Mutations in a minibinder against CheD

The binder covered a broad surface on CheD, a probable bacterial chemoreceptor glutamine deamidase: an exposed strand edge, a neighbouring stretch of loops with both hydrophobic and charged side chains, and a segment near the C-terminus. The 69-residue minibinder met this surface with two helices, a loop and a short terminal strand.

Target sequence: MIVSVPGTEPLEELFLNPGELVFSKKPVILKTVLGSCVAVCLYDTVHRWGAMCHYLLPIAPSELHRSTKYGDIAIKVLFNRFLVRHESKRENLVATIIGGAFIVFDEREIFFIGDRNIEVAQNLIKKEGIRILAMHTGGEFGRRVLFNTATNKILVTSLEHITLEDLYNPNM

Starting binder: SAEEEHRKRARKIVEPAKKELKREIRELRESGNLTEKAMIEAMGKYIDVINSAYGLNAKYPFGVIDVDN

The predicted pose of the binder on its target:
């Protein structure tokens, strides 16, 4: 597994468990493992800041359920970090959406949740006026994601037969 | 190893929670109350059990990490 750009100092690698979100001003490699859950990578092409979230459920059921394990909350936190806290210009932001496979739980859970998780990301990012550069979504396999926050280079690797435990394993 | 023991303990908590989730979903379906909100709420409780079993604690907002220069 490659965690750095050749010919430079190795970048720190930070693993995101399900429900976590990382925003970084410094160059790091953000790593996560996905089944039916979705990661959104958001990148400021001018400042070279990157953030990733990993959410499991598409929409918080109520105001009392404010957590980044829900896509609507996690993606709005991403927007807040860039657009409000650090005043990125919307036209300089680009997004990549990854995940939403038909795996991990029984079939009925997979059909409903994976597709809904993808849809939430597409809808919120488009509504915010942010460009989607790429989508690596759906399918039958889990995925490992490595996101270089300085360059927006994203490596997506298919993973067969992942288990729930694998989503929480930084060594996957 | 310590990591293997942690995962083993987590599985003992997660497996019964998965069975409870399946039972709750079945009951909602049979009563005609299985809405998307109801499913997300049920799954959210299950995910909270999983995260707790793996010893994950979010500080603010529930797992947000800001890395400065």
């Amino acid at each position: 597994m490659i965690v750095s750009v050749p010919g430079t100092e190795p970048l720190e690698e930070l693993f995101l468990n399900p429900g976590e979100l990382v925003f970084s001003k410094k160059p790091v490699i953000l790593k996560t493992v996905l089944g039916s859950c979705v990661a959104v990578c958001l990148y400021d092409t001018v400042h070279r800041w990157g953030a990733m979230c990993h959410y499991l459920l598409p929409i918080a059921p109520s105001e009392l359920h404010r957590s980044t394990k829900y896509g609507d909350i996690a993606i709005k936190v991403l927007f807040n970090r860039f657009l409000v806290r650090h005043e990125s210009k919307r036209e300089n932001l680009v997004a990549t959406i990854i995940g939403g496979a038909f795996i991990v739980f029984d079939e009925r859970e997979i059909f409903f949740i994976g597709d809904r998780n993808i849809e939430v990301a597409q809808n919120l990012i488009k509504k915010e006026g942010i460009r989607i550069l790429a989508m690596h979504t759906g399918g039958e396999f889990g995925r490992r994601v490595l996101f270089n926050t300085a360059t927006n280079k994203i490596l997506v690797t298919s993973l067969e037969h992942i288990t729930l435990e694998d989503l929480y394993n930084p060594n996957m | 190893s310590a990591e293997e023991e942690h995962r083993k303990r987590a599985r003992k908590i997660v497996e019964p929670a998965k069975k409870e989730l399946k039972r709750e979903i079945r009951e909602l379906r049979e009563s005609g109350n299985l809405t998307e909100k109801a499913m997300i709420e049920a799954m959210g409780k299950y995910i909270d059990v999983i995260n707790s079993a793996y010893g994950l604690n979010a500080k603010y907002p529930f797992g947000v990490i800001d890395v400065d220069n």

All structures and outcomes here are computational predictions, unconfirmed by experiment. Each trial introduced two mutations into the parent, meaning the best design so far, so any explanation in terms of a single residue is an inference.

Trial 1 made L56V and G63N, and owing to the pair the predicted complex strengthened. Both sat in the binder's loop. Valine kept leucine's contacts with target N17 and Y168 and added E20. Asparagine preserved glycine's backbone pairing with target L21, while also resting against E20 and gaining a hydrogen bond to T68, which plausibly steadied the approach to the strand edge. This variant became the parent.

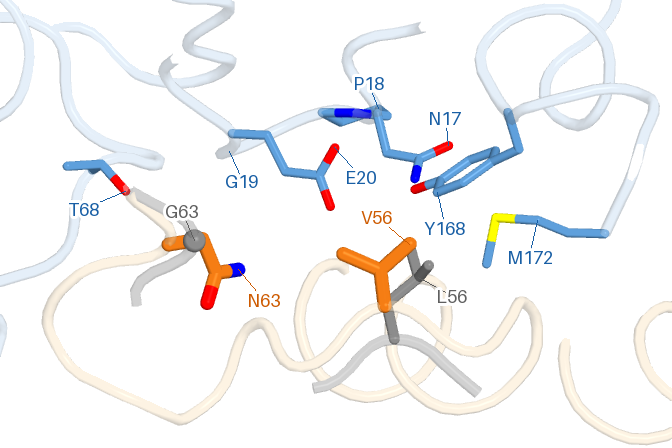
L56V and G63N near target N17, E20, T68 and Y168, with old side chains in gray, new ones in orange and target residues in blue. Dashes in these pictures mark polar contacts in a single prediction; the text goes by what most predictions agree on, which may be fewer bonds.

Trial 2 combined G44A and N63Y; judged against the parent, the modelled hold was looser. Alanine, in the second helix, touched target Y70 but lost glycine's backbone hydrogen bond to K69. Tyrosine retained the contacts asparagine had made. The lost bond may have mattered, though the bulkier ring could also have contributed.

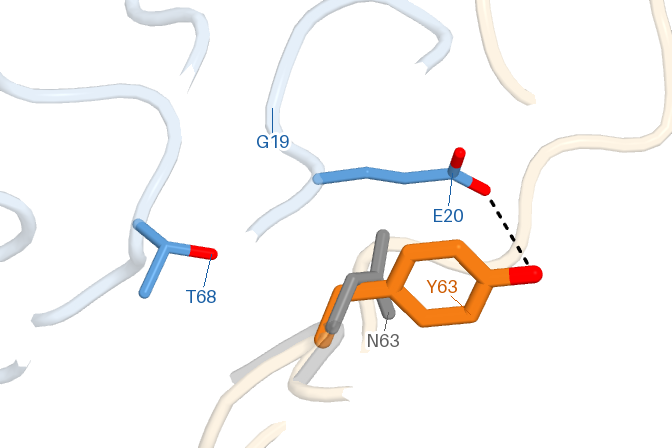
N63Y beside target G19, E20 and T68.

In trial 3, the I25M and I50P form was predicted to grip less tightly. Position 25, in the first helix, went from no stable contact to merely grazing target E109. Binder I50 had lain against target L164 and Y168, whereas proline reached only L164. Proline also lacks the amide hydrogen a helix relies on, so it may have disturbed the second helix.

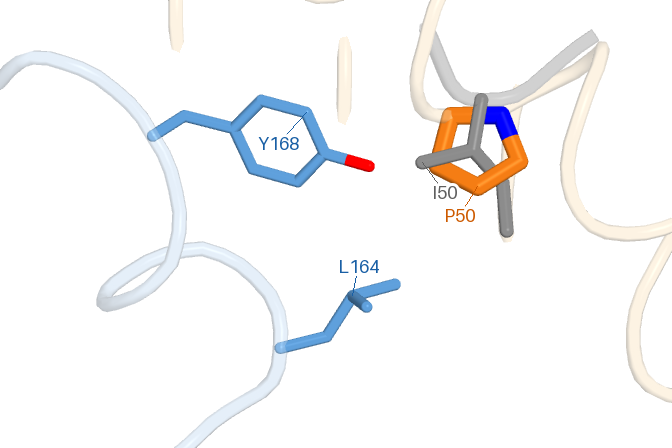
I50P with target L164 and Y168.

For D48E and P61K, in trial 4, the model indicated impaired binding. Glutamate preserved the second helix's salt bridge to target K69. In the loop, proline had only brushed the target, while lysine met S67 and made hydrogen bonds to L64 and T68. These apparently favorable contacts did not explain the decline.

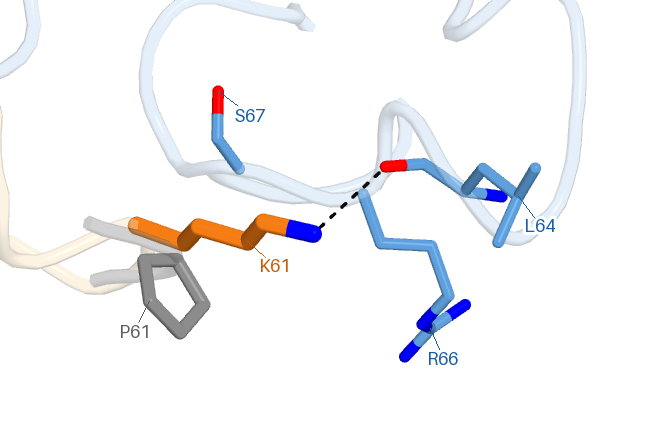
P61K near target L64, R66 and S67.

Trial 5 paired K18E with I65M, and the change was computed to be roughly affinity-neutral. Reversing the charge in the first helix removed a salt bridge to target D106. In the strand, methionine kept isoleucine's backbone bonds to target L21 and F23 and its contact with V22. The bridge appeared dispensable and the hydrophobic exchange tolerable, unless their effects cancelled. The parent was retained.

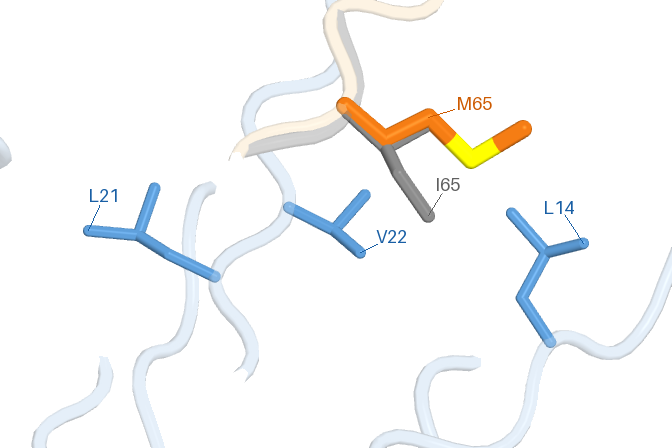
I65M alongside target L14, L21 and V22.

Swapped into the parent in trial 6, V56F and N63D greatly impaired predicted binding. Phenylalanine, despite its size, lost valine's contact with target Y168. Aspartate stayed paired with target L21 but gave up the hydrogen bond to T68. It also put a negative charge against target E20, where repulsion seems likely.

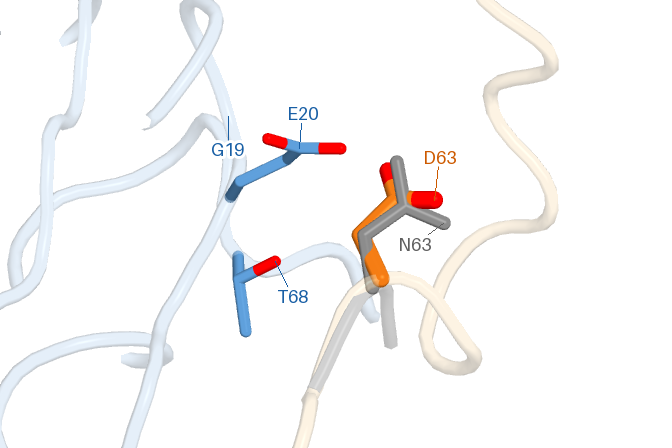
N63D beside target G19, E20 and T68.

Trial 7 made M39Y and N51R, and with these mutations the modelled complex grew stronger. Both lay in the second helix. Methionine had made no lasting contact, but tyrosine reached target F111 and I113, a hydrophobic patch well suited to an aromatic ring. Arginine kept asparagine's hydrogen bond to the backbone of target P18 and still lay against Y168, although it lost the hydrogen bond to that residue and approached the positive K69. The added aromatic packing is the more obvious explanation, but neither mutation was tested alone. Both were carried forward into the new parent.

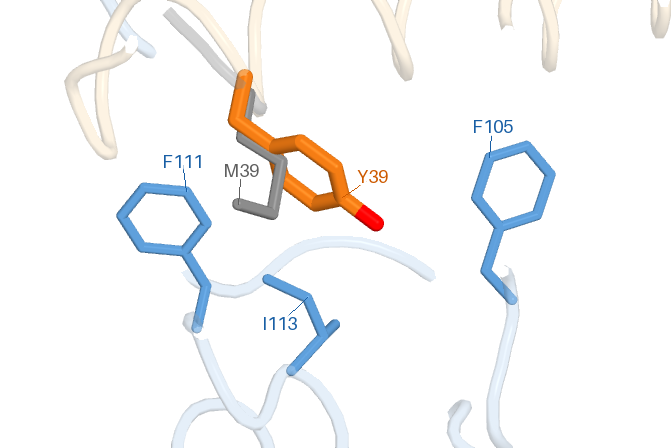
M39Y with target F105, F111 and I113.

Trial 8 introduced E41V and R51H, and relative to that parent the predicted hold was looser. In the second helix, glutamate had touched target P61 and H65, while valine reached only P61. Histidine made a hydrogen bond to target Y168 but lost the one to the P18 backbone. Removing the like-charge encounter with target K69 apparently did not make up for these losses.

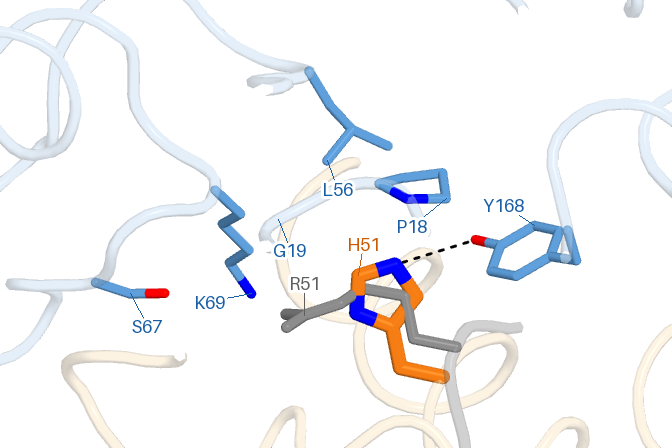
R51H among target P18, K69 and Y168.

In trial 9, the binder bearing R7L and Y54V was expected to grip far less tightly. From the first helix, R7 had formed a salt bridge with target E165 and hydrogen bonds to the backbone of E165, Y168 and N169. Leucine could only rest against E165. At the end of the second helix, valine kept tyrosine's contact with target Y168 but exchanged E165 for L164. Losing both the polar network and the broad ring probably loosened this end of the interface.

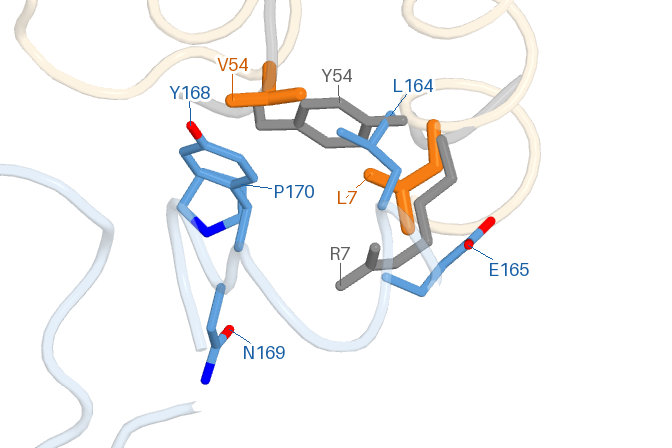
R7L and Y54V near target L164, E165, Y168 and N169.

The prediction for trial 10, R51E with V64N, was impaired binding. An acid might seem a natural partner for target K69, yet glutamate scarcely reached it and abandoned arginine's contacts with P18 and Y168. In the strand, asparagine touched target R81 in place of valine's hydrophobic contact with L21. Either loss could account for the result.

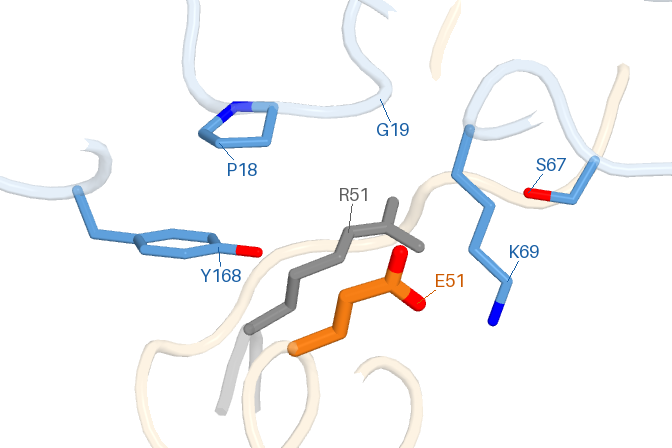
R51E among target P18, K69 and Y168.

Trial 11 combined Y39M and Y54I, a change computed to reduce affinity sharply. Restoring methionine gave up the packing against target F111 and I113. Isoleucine held on to target Y168 but not E165, and binder R7 lost its hydrogen bonds to the target backbone. That indirect loss suggests Y54 may help position R7.

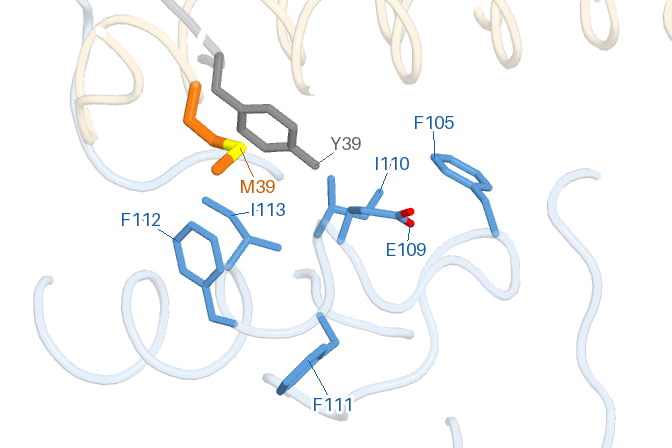
Y39M near target E109, I110, F111 and I113.

Placed in the parent in trial 12, I65K and D66P weakened predicted binding. Lysine lost isoleucine's backbone pairing with target L21 and F23, along with the V22 contact. Proline only skimmed target F23, where aspartate had formed salt bridges to R81 and R85. Since proline fits poorly in a regular strand, it may also have caused its neighbour's unpairing.

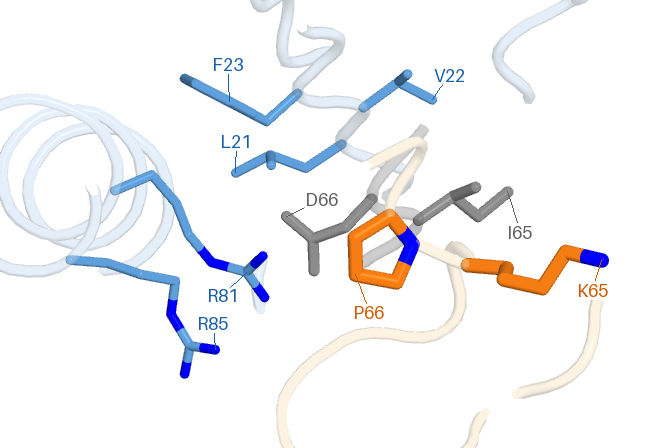
I65K and D66P with target L21, V22, F23, R81 and R85.

Trial 13 brought R51H and N63Y together, and as a result the modelled complex weakened. This time histidine made hydrogen bonds to both target P18 and Y168. Tyrosine, however, hardly engaged the target, losing asparagine's bonds to L21 and T68 and its contact with E20. This pointed toward the loop, although each mutation had already appeared in a poorer variant.

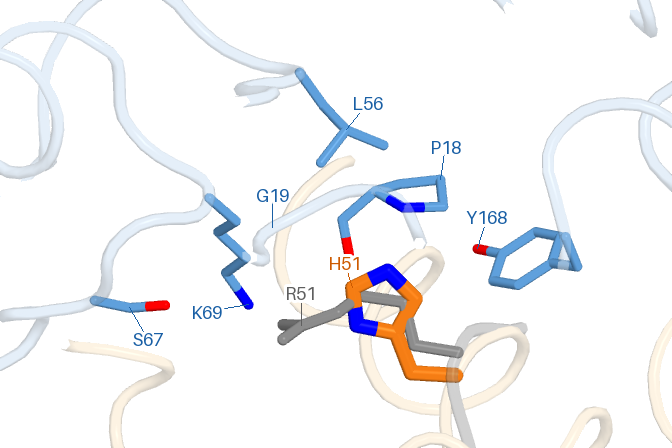
R51H with target P18, G19, K69 and Y168.

Trial 14 tested R7S and D48Y; compared with the parent, the computed hold was much looser. Serine made a hydrogen bond to target E165 but had neither the charge nor the reach to reproduce arginine's network. Tyrosine replaced the salt bridge to target K69 with a glancing contact. The removal of two separate charge pairs probably explains the size of the drop.

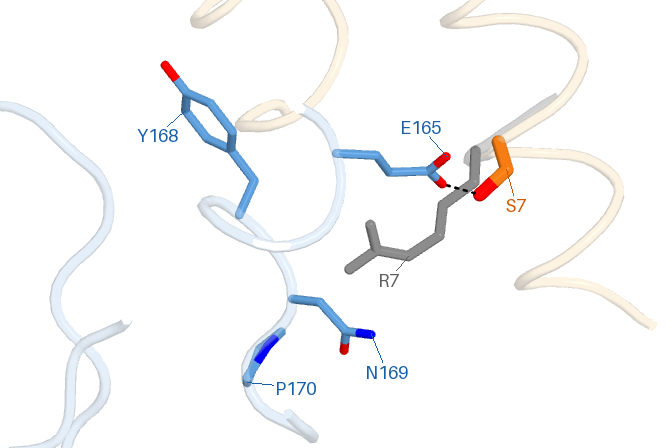
R7S near target E165, Y168 and N169.

In trial 15, the G44L and V67D form was predicted to grip much less tightly. Leucine touched target L57 but, like alanine earlier, lost the backbone hydrogen bond to K69, suggesting that glycine lets the helix sit close. In the strand, aspartate remained paired with target F23 but lost valine's backbone bond to K25 and its packing against S24 and K26.

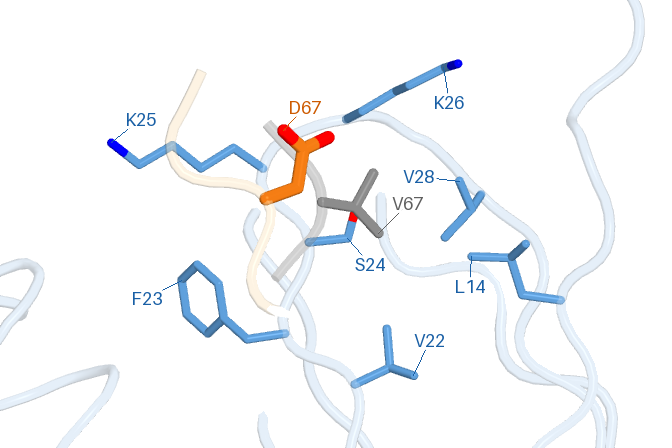
V67D alongside target F23, S24, K25 and K26.

For P61Y and V64Y, in trial 16, the model gave greatly impaired binding. In this parent, binder P61 lay against target S67 and made backbone hydrogen bonds with S67 and T68, all of which tyrosine traded for contacts with R66. The other tyrosine kept target L21 and engaged R81, while binder D66 stopped packing against R81. The large rings may have displaced a loop and strand that already fitted.

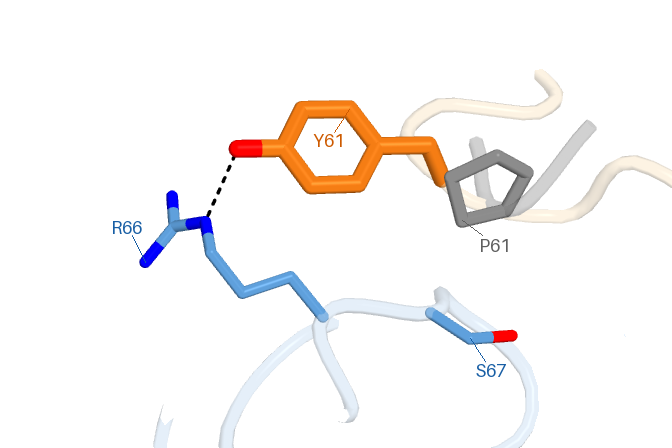
P61Y beside target R66 and S67.

Trial 17 paired L21R with E41S, and the predicted affinity was about unchanged. Leucine in the first helix had made no consistent contact, whereas arginine formed a salt bridge to target E107. Serine kept target P61 but lost H65, as valine had. An exposed salt bridge may be worth little, or a gain and a loss may have balanced. The parent was kept.

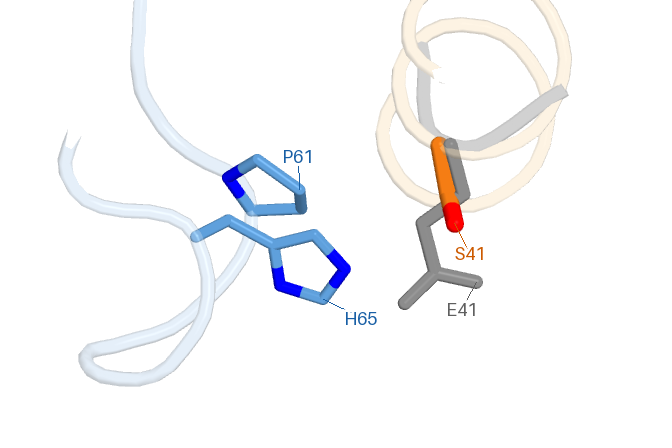
E41S with target P61 and H65.

The best design overall was therefore the one from trial 7, carrying M39Y, N51R, L56V and G63N. Its predicted binding was far better than that of the start, and its interface was modelled with confidence.

Final binder: SAEEEHRKRARKIVEPAKKELKREIRELRESGNLTEKAYIEAMGKYIDVIRSAYGVNAKYPFNVIDVDN

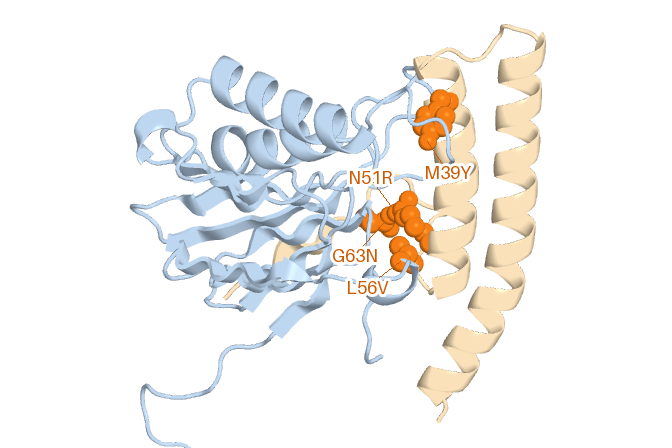
The whole final complex, with the target in pale blue, the binder in pale orange and side chains that differ from the start as orange spheres.

Against this surface of CheD, the predictions favor a binder anchored in several places. Near the target's C-terminus, they favor binder R7 for target E165 and the nearby backbone, with I50, the aromatic Y54 and a compact V56 around target Y168. Along the second helix, they favor an aromatic residue at 39 for target F111 and I113, glycine at 44 and aspartate at 48 for target K69, and arginine at 51 reaching target P18 and Y168. In the binder's loop and strand, they favor P61, a neutral asparagine at 63, hydrophobic side chains at 64, 65 and 67 along the target's strand edge, and D66 facing target R81 and R85.

Bearing in mind that mutations always came in pairs, the predictions argue against putting proline into the second helix or the strand, adding bulk at 44, placing large rings at 56, 61, 63 or 64, introducing acids at 51, 63 or 67, and shortening binder R7 or Y54.